# Fitting a minibinder to a bacterial phosphoribohydrolase

The surface covered by this binder is a patchwork of loops and helices, offering exposed backbone, small hydrophobic side chains and scattered charges. It belongs to the target, a bacterial cytokinin riboside 5'-monophosphate phosphoribohydrolase, and the 85-residue minibinder meets it mainly through helices 1 and 2. All structures and binding outcomes described here are computed predictions, not measurements.

Target sequence: MNACTVYCGSRVGAHPDYLDAASRLGKGLAARGLTLVYGGGNVGLMGALAEAALAAGGCVHGVMPRKLVDREVAHAGLTRLDVVETMHERKQCMIDQGDAYIALPGGIGTLEEIMEVLSWRNIGYFHKPVAFLNVRGIYDGLLEALSVLMREGFIDPEWLGAIVVEQDPDCLLDRLVSDPFPGRSENAPV

Starting binder: GDPKLKYLDIMKYLVELQNQVKKDPDASLEDYEDLYYEVSNAVAGKEFDSAEELKAFLDEVAEKSDRIAPKMLEMFLAVIDEENQ

Folding the sequences together gives this model.
Amino acid sequence: MNACTVYCGSRVGAHPDYLDAASRLGKGLAARGLTLVYGGGNVGLMGALAEAALAAGGCVHGVMPRKLVDREVAHAGLTRLDVVETMHERKQCMIDQGDAYIALPGGIGTLEEIMEVLSWRNIGYFHKPVAFLNVRGIYDGLLEALSVLMREGFIDPEWLGAIVVEQDPDCLLDRLVSDPFPGRSENAPV
Amino acid sequence: GDPKLKYLDIMKYLVELQNQVKKDPDASLEDYEDLYYEVSNAVAGKEFDSAEELKAFLDEVAEKSDRIAPKMLEMFLAVIDEENQ
């Protein structure tokens, strides 16, 4: 495992815990020699994540669509920046660069991104680890909805190489590095 | 001591400002969002030796930008002062 793709919001959220978690995740990736692949922006949780990884001496790869460059200026000091033309190209580029995928807190765009990865894994397109950094339990509702769909027969139980769910960034990263496809997590939604 | 103000510290000041704006019916969330994006981009990769240095820098940012409402900047500078007493 050489790189983690992280999906997160451009906003800071209502509580400083989200910023703290993003900063700790960035620091934790760098400490483990893992490249951060992310949306490339300087704002919100993206900014906190990238700042912490760079400050810890980590490699940071950004992927930005051209139309967002004016509002979300690319972070100075990124190791690499890929500028793409469409959101589809951004999602594909971020997926291709990652060996694992982590959802930080975020809005609809973050959910779309992580659910696309889960959908591709569900149909067997690839077999890479997926994790939710469940700060303050923000994803409890989503994870329960997925569990309901599975119990009702709409999500294949074998889809699951288990989804990693942790509230602590270091615990999440340790699980991804040591056991990236646990048969079952004690905190898994299933 | 004499700690530097870093990106994470400044973003936490923006969380506090957001919370104040949401509680104030006369404050504009649109004005907050404009300030938020301008400040976030301007402070990225920078450190400040004091609240005074940060505030002086923010005054410069606001002078160059027509997107930062003066009232919202005043509120943000007050948050920075309160958090650094």

Each trial makes swaps in the baseline, meaning the best design so far. Swapped residues always belong to the binder.

## Trial 1: V15R and E33A

Problem. Val15 in helix 1 rests against target Val12 and His15, while Glu33 in helix 2 forms a salt bridge with target Arg11. Is the V15R/E33A variant predicted to bind less well than the baseline?

Solution. Yes, less well, and the starting design stays. No reliable bound structure emerges. Arginine may be too long and polar for valine's niche, and alanine cannot form the salt bridge.

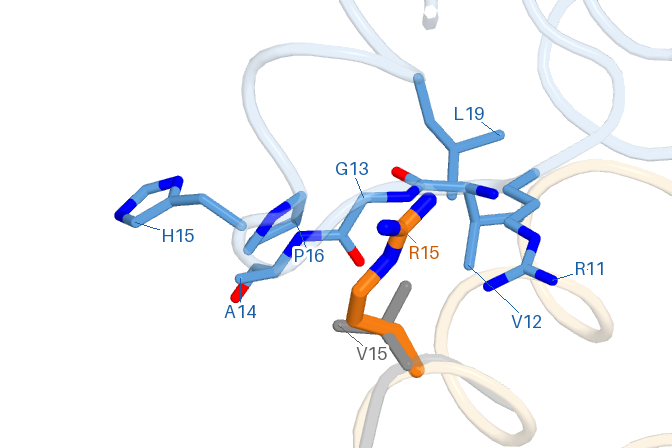
V15R overlaid on the earlier pose near target Val12 and His15, with the old side chain gray, the new one orange and target residues blue. Each close-up shows one of several predicted models, with close polar atoms joined by dashes; only those that persist from model to model count as bonds in the text.

## Trial 2: Q18L and E33M

Problem. Gln18 in helix 1 hydrogen-bonds to the backbone of target Gly13, and Glu33 pairs with target Arg11. Would discarding Q18L/E33M mean missing a better predicted binder?

Solution. No, predicted binding declines, so both swaps go. The variant's placement is uncertain, but neither hydrophobic replacement can supply the polar interaction of the original, which probably matters.

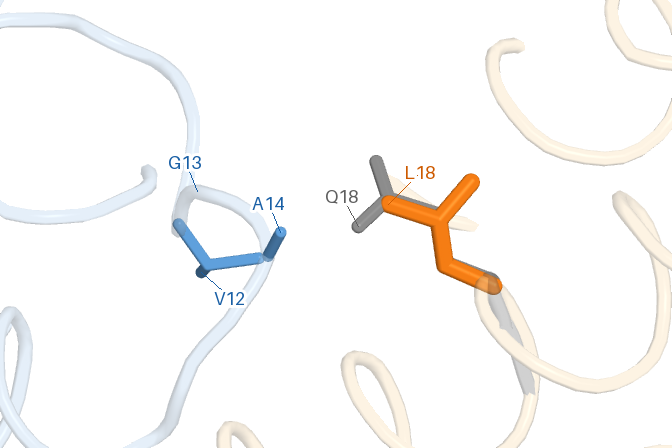
Q18L overlaid on the earlier pose beside target Val12, Gly13 and Ala14.

## Trial 3: Y36Q and S40G

Problem. In helix 2, Tyr36 hydrogen-bonds to the backbone of target Ser10 and Gly44 and leans on target Val12. Ser40 lies against target Val43. Is Y36Q/S40G bad news for modelled binding?

Solution. No, it is very good news: predicted binding improves greatly, making this the baseline. Gln36 bonds to the backbone of target Ser10 and Val12, while Gly40 only grazes target Asn42 and Val43. Binder Asn19 gains a hydrogen bond to the target backbone at Ala14, and binder Asn41 loses its own at Arg71. Smaller side chains may let the binder settle better against the loops, though neither swap can be credited alone.

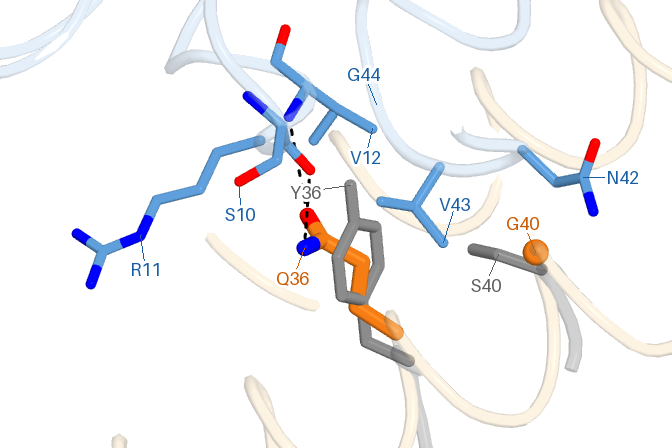
Y36Q and S40G with target Ser10, Val12, Asn42 and Val43.

## Trial 4: L8H and V15M

Problem. In helix 1, Leu8 contacts target Leu19 and Ser23, and Val15 contacts target Val12 and His15. Does L8H/V15M weaken or strengthen the predicted grip?

Solution. It weakens it sharply, and the baseline stands. His8 retains target Leu19 and hydrogen-bonds to target Asp20, while Met15 additionally reaches target Pro16. Other contacts form, but binder Met11, Lys12 and Gln18 lose their holds on target Val12, Pro16 and Gly13, respectively. The new side chains seem to displace helix 1.

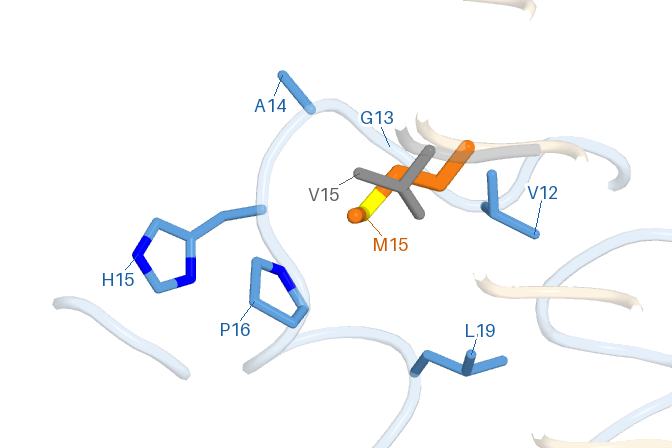
V15M near target Val12, His15 and Pro16.

## Trial 5: P3D and N19Q

Problem. Pro3 sits in a loop without lasting target contact, while Asn19 in helix 1 bonds to the backbone of target Ala14. Does P3D/N19Q improve predicted binding?

Solution. Yes, predicted binding goes up, and both swaps join the baseline. Asp3 also lacks a regular partner, Gln19 keeps the backbone bond, and binder Gln36 now nestles against target Val12. The longer amide might reach more comfortably, or aspartate might stabilize the start of the helix; the contacts do not settle it.

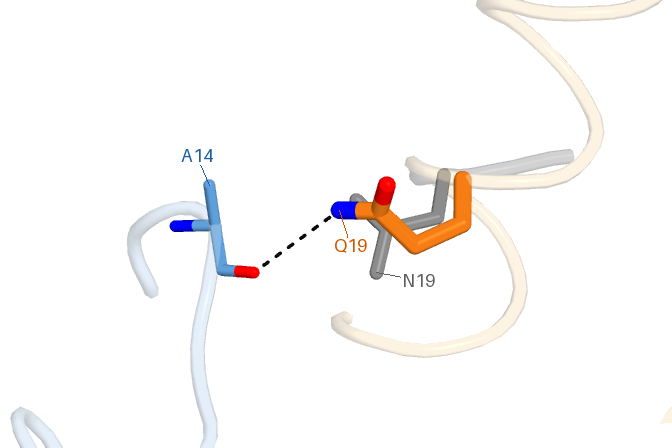
N19Q beside target Ala14.

## Trial 6: K22V and N41T

Problem. Lys22 in helix 1 brushes target Ala14, and Asn41 in helix 2 lightly meets target Asn42, Val43 and Val73. Is K22V/N41T expected to bind less well than the baseline?

Solution. Yes, far less well, so neither swap stays. Val22 has no consistent contact, and Thr41 skims target Asn42 and Val43. Binder Val15 gains contact with target Ala14, but binder Gln18 loses its bond to target Gly13. Both new residues are beta-branched, a shape that helices tend to disfavor, which may explain the wider disturbance.

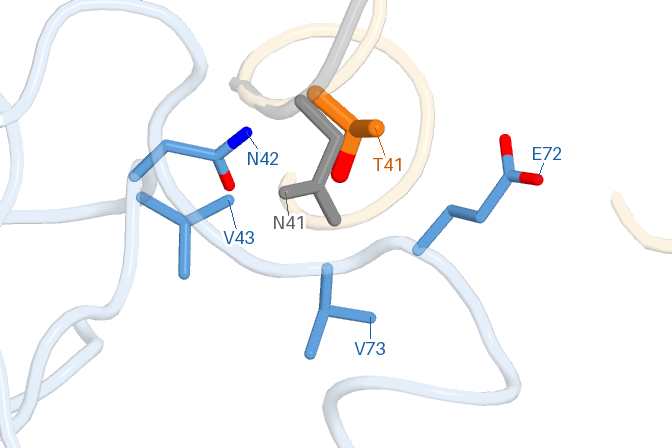
N41T among target Asn42, Val43, Glu72 and Val73.

## Trial 7: L14N and V15W

Problem. Leu14 and Val15 in helix 1 both press against target Val12, with Val15 also meeting target His15. Would dropping L14N/V15W mean missing a better predicted binder?

Solution. No, computed binding falls steeply, and the pair is dropped. The complex cannot be modelled with confidence. Tryptophan plausibly overfills the space beside the target loop, while asparagine removes hydrophobic cover.

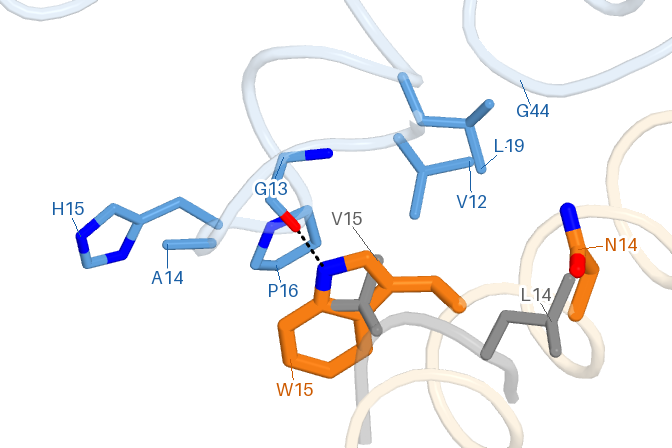
V15W and L14N near target Val12, His15 and Leu19.

## Trial 8: L14R and N41Q

Problem. Leu14 covers target Val12, whereas Asn41 makes only glancing contact with target Asn42, Val43 and Val73. Is L14R/N41Q bad news for predicted binding?

Solution. Yes, very bad news, leaving the baseline unchanged. There is no dependable pose to inspect. A charge beside hydrophobic target Val12 is a likely liability, although Gln41 may contribute.

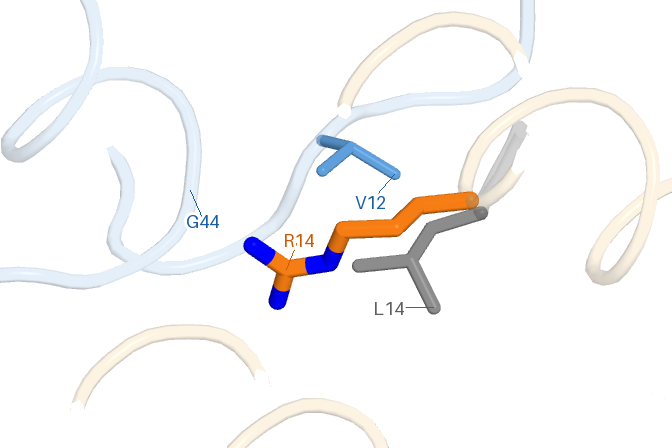
L14R overlaid on the earlier pose near target Val12 and Gly44.

## Trial 9: Q19E and Q36Y

Problem. Gln19 bonds to the backbone of target Ala14. Gln36 lies against target Arg11 and Val12 and bonds to the latter's backbone. Does Q19E/Q36Y weaken or strengthen the modelled grip?

Solution. It weakens it greatly, so both glutamines stay. Glu19 merely brushes target Ala14, perhaps because a carboxylate cannot donate a hydrogen bond. Tyr36 regains its bonds to target Ser10 and Gly44, but binder Met11 and Leu14 come away from target Val12, and binder Val15 from target His15. The ring may secure its own contacts at helix 1's expense.

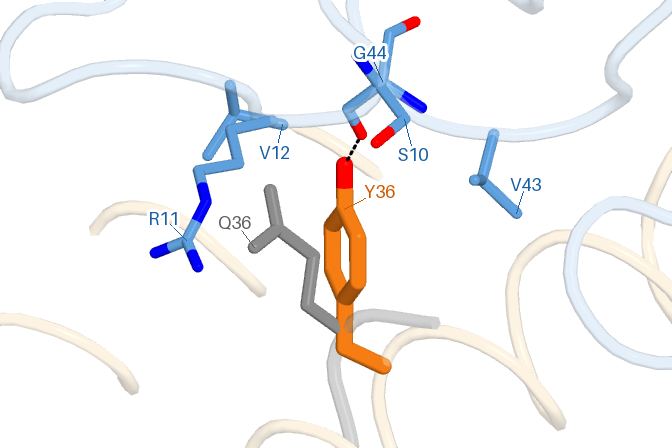
Q36Y with target Ser10, Val12, Val43 and Gly44.

## Trial 10: M11L and Q18D

Problem. In helix 1, Met11 spans target Val12 and Leu19, and Gln18 bonds to the backbone of target Gly13. Does M11L/Q18D make a better predicted binder?

Solution. No, a much worse one, and the baseline holds. Leu11 contacts target Leu19 and Ala48, leaving Val12, while Asp18 scarcely reaches target Gly13 and Ala14. Binder Tyr7 loses target Ala48, and binder Gly45 loses its bond to target Glu51. Branched leucine may crowd its neighbors, and aspartate lacks glutamine's reach and donor group.

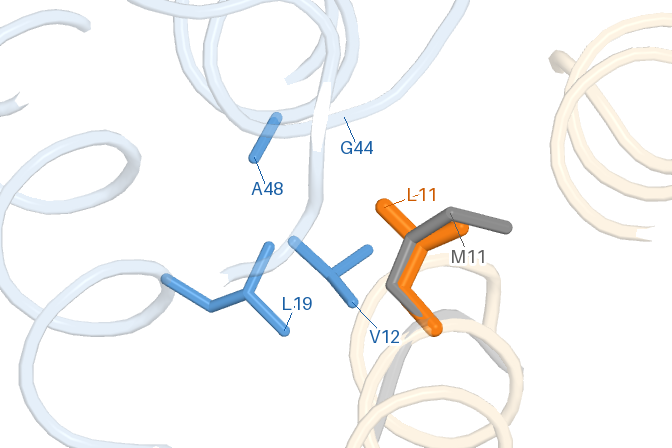
M11L among target Val12, Leu19 and Ala48.

## Trial 11: Y7W and Y32E

Problem. Tyr7 in helix 1 bonds to the backbone of target Asn42 and lies across target Gly47, Ala48 and Glu51. Tyr32 in helix 2 grazes target Val12. Is Y7W/Y32E predicted to bind less well than the baseline?

Solution. Yes, far less well, and it is set aside. No convincing bound arrangement appears. Tryptophan is bulkier and lacks tyrosine's hydroxyl, while Glu32 would bring charge near a hydrophobic contact; either could be responsible.

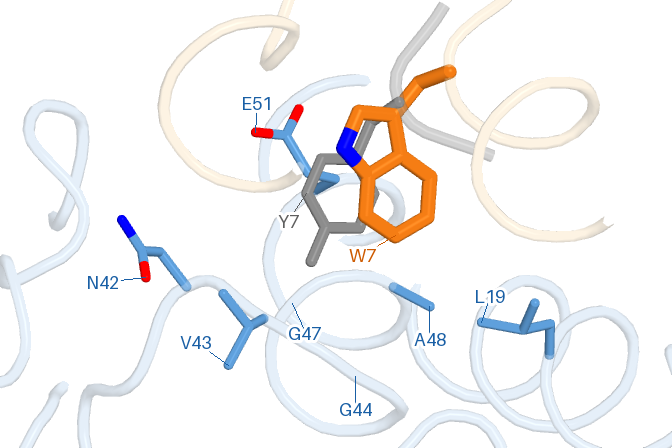
Y7W near target Asn42, Gly47, Ala48 and Glu51.

## Trial 12: Y7L and G45Y

Problem. Tyr7 links target Asn42 with the helix carrying target Glu51. Gly45, in a binder loop, hydrogen-bonds through its backbone to that same glutamate. Would omitting Y7L/G45Y mean missing a better predicted binder?

Solution. No, expected binding drops heavily, so the baseline remains. The binding geometry is unresolved. Leucine offers neither a flat ring nor a hydroxyl, and tyrosine may distort a loop suited to glycine.

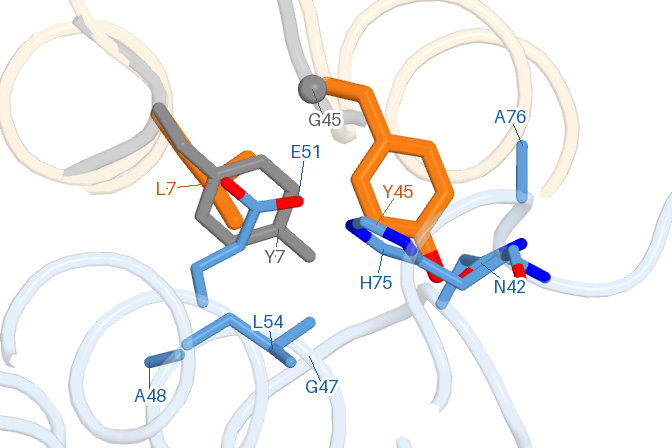
Y7L and G45Y overlaid on the earlier pose near target Asn42, Glu51 and His75.

## Trial 13: Y37S and G40W

Problem. In helix 2, Tyr37 rests on target Val43 and Glu72 and hydrogen-bonds to the latter. Gly40 just meets target Asn42 and Val43. Is Y37S/G40W bad news for computed binding?

Solution. Yes, the predicted loss is large, and neither swap is kept. The variant cannot be placed reliably. Serine is probably too short to replace tyrosine, and tryptophan may collide with the target loop.

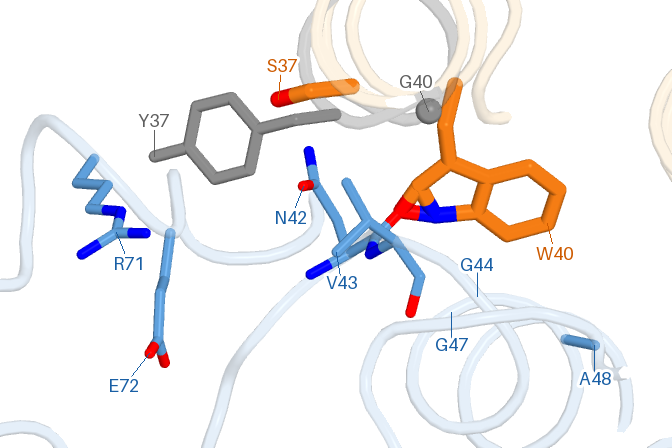
G40W and Y37S near target Asn42, Val43 and Glu72.

## Trial 14: L8V and L14N

Problem. Leu8 sits against target Leu19 and Ser23, and Leu14 against target Val12. Does L8V/L14N weaken or strengthen the predicted grip?

Solution. It weakens it, so both leucines stay. Val8 keeps target Leu19 but loses Ser23, and Asn14 hardly meets target Val12. Reduced hydrophobic contact seems to outweigh a bond gained between binder Gln36 and the backbone of target Ser10. Since L14N permits a defined pose here, V15W probably contributes to the larger loss in trial 7.

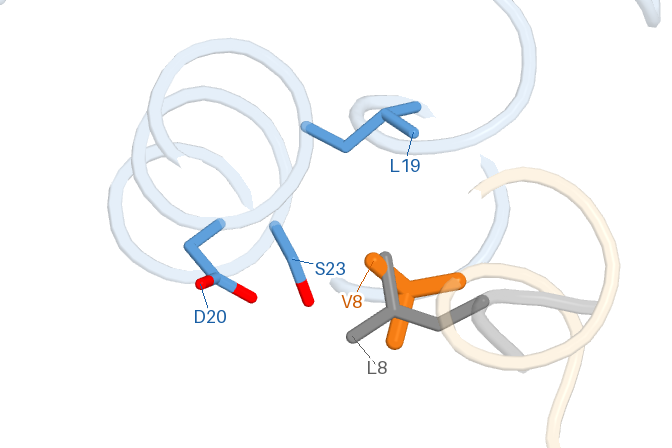
L8V beside target Leu19, Asp20 and Ser23.

## Trial 15: K6T and Y32F

Problem. Lys6, in the loop before helix 1, has no persistent target partner, and Tyr32 only skims target Val12. Does K6T/Y32F improve predicted binding?

Solution. Yes, predicted binding rises, and this becomes the baseline. Thr6 likewise has no regular partner and Phe32 still skims target Val12, so the contacts do not explain the gain. Threonine might cap helix 1, or phenylalanine might suit the binder's own packing.

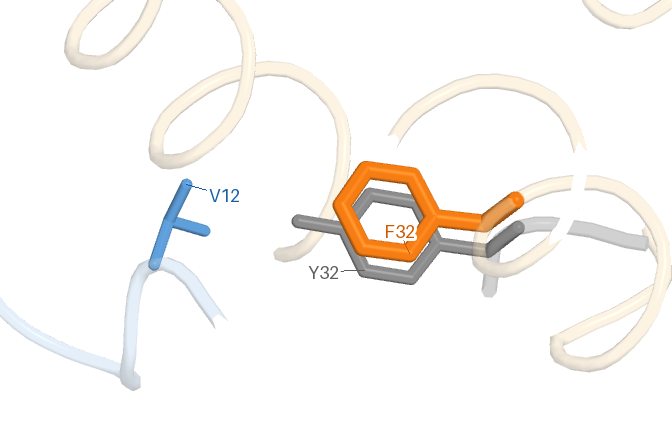
Y32F beside target Val12.

## Trial 16: M11Y and E33M

Problem. Met11 fits against target Val12 and Leu19, and Glu33 forms its salt bridge with target Arg11. Is M11Y/E33M expected to bind less well than the baseline?

Solution. Yes, far less well, and the baseline is retained. No trustworthy pose results. A rigid ring may not fit where methionine bends, and Met33 cannot pair with arginine's charge.

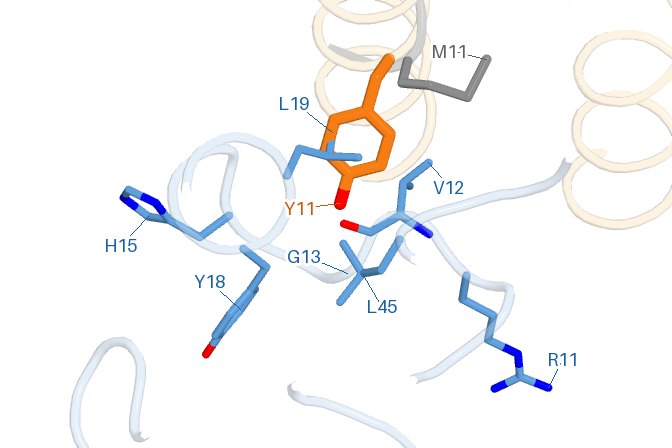
M11Y overlaid on the earlier pose near target Val12, Tyr18 and Leu19.

## The resulting design

The best design comes from trial 15 and carries P3D, K6T, N19Q, Y32F, Y36Q and S40G. It is predicted to bind far better than the start, with a confidently modelled interface.

Final binder: GDDKLTYLDIMKYLVELQQQVKKDPDASLEDFEDLQYEVGNAVAGKEFDSAEELKAFLDEVAEKSDRIAPKMLEMFLAVIDEENQ

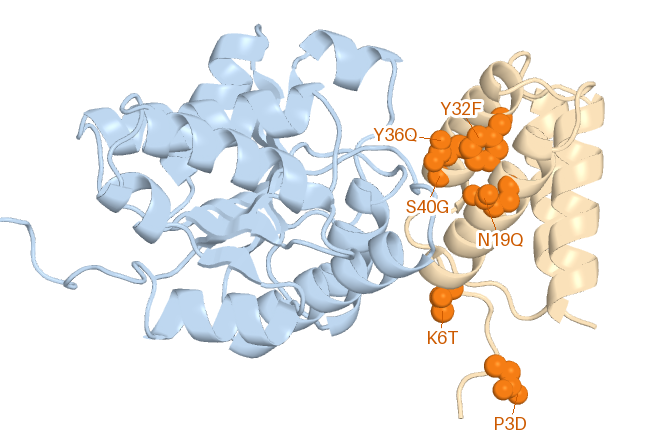
The whole final complex, with the target pale blue, the binder pale orange and side chains that differ from the start as orange spheres.

## What this target wants

The predictions favor moderately sized hydrophobic side chains around target Val12 and Leu19, supplied by binder Leu8, Met11, Leu14 and Val15. Along the exposed target backbone from Val12 to Ala14, they favor neutral amides: binder Gln18, Gln19 and Gln36.

The favored design also keeps tyrosines at binder positions 7 and 37 for combined packing and hydrogen bonding, and glycines at 40 and 45, where space appears limited. Binder Asn41 hydrogen-bonds to target Glu72, while binder Glu33 and Lys12 complement the charges of target Arg11 and Asp20.

Because the swaps come in pairs, preferences at single positions remain inferences. With that caution, the predictions argue against extra bulk at binder positions 11, 15, 36 and 40, polar residues at 14, acids at 18 and 19, and removing the negative charge at 33.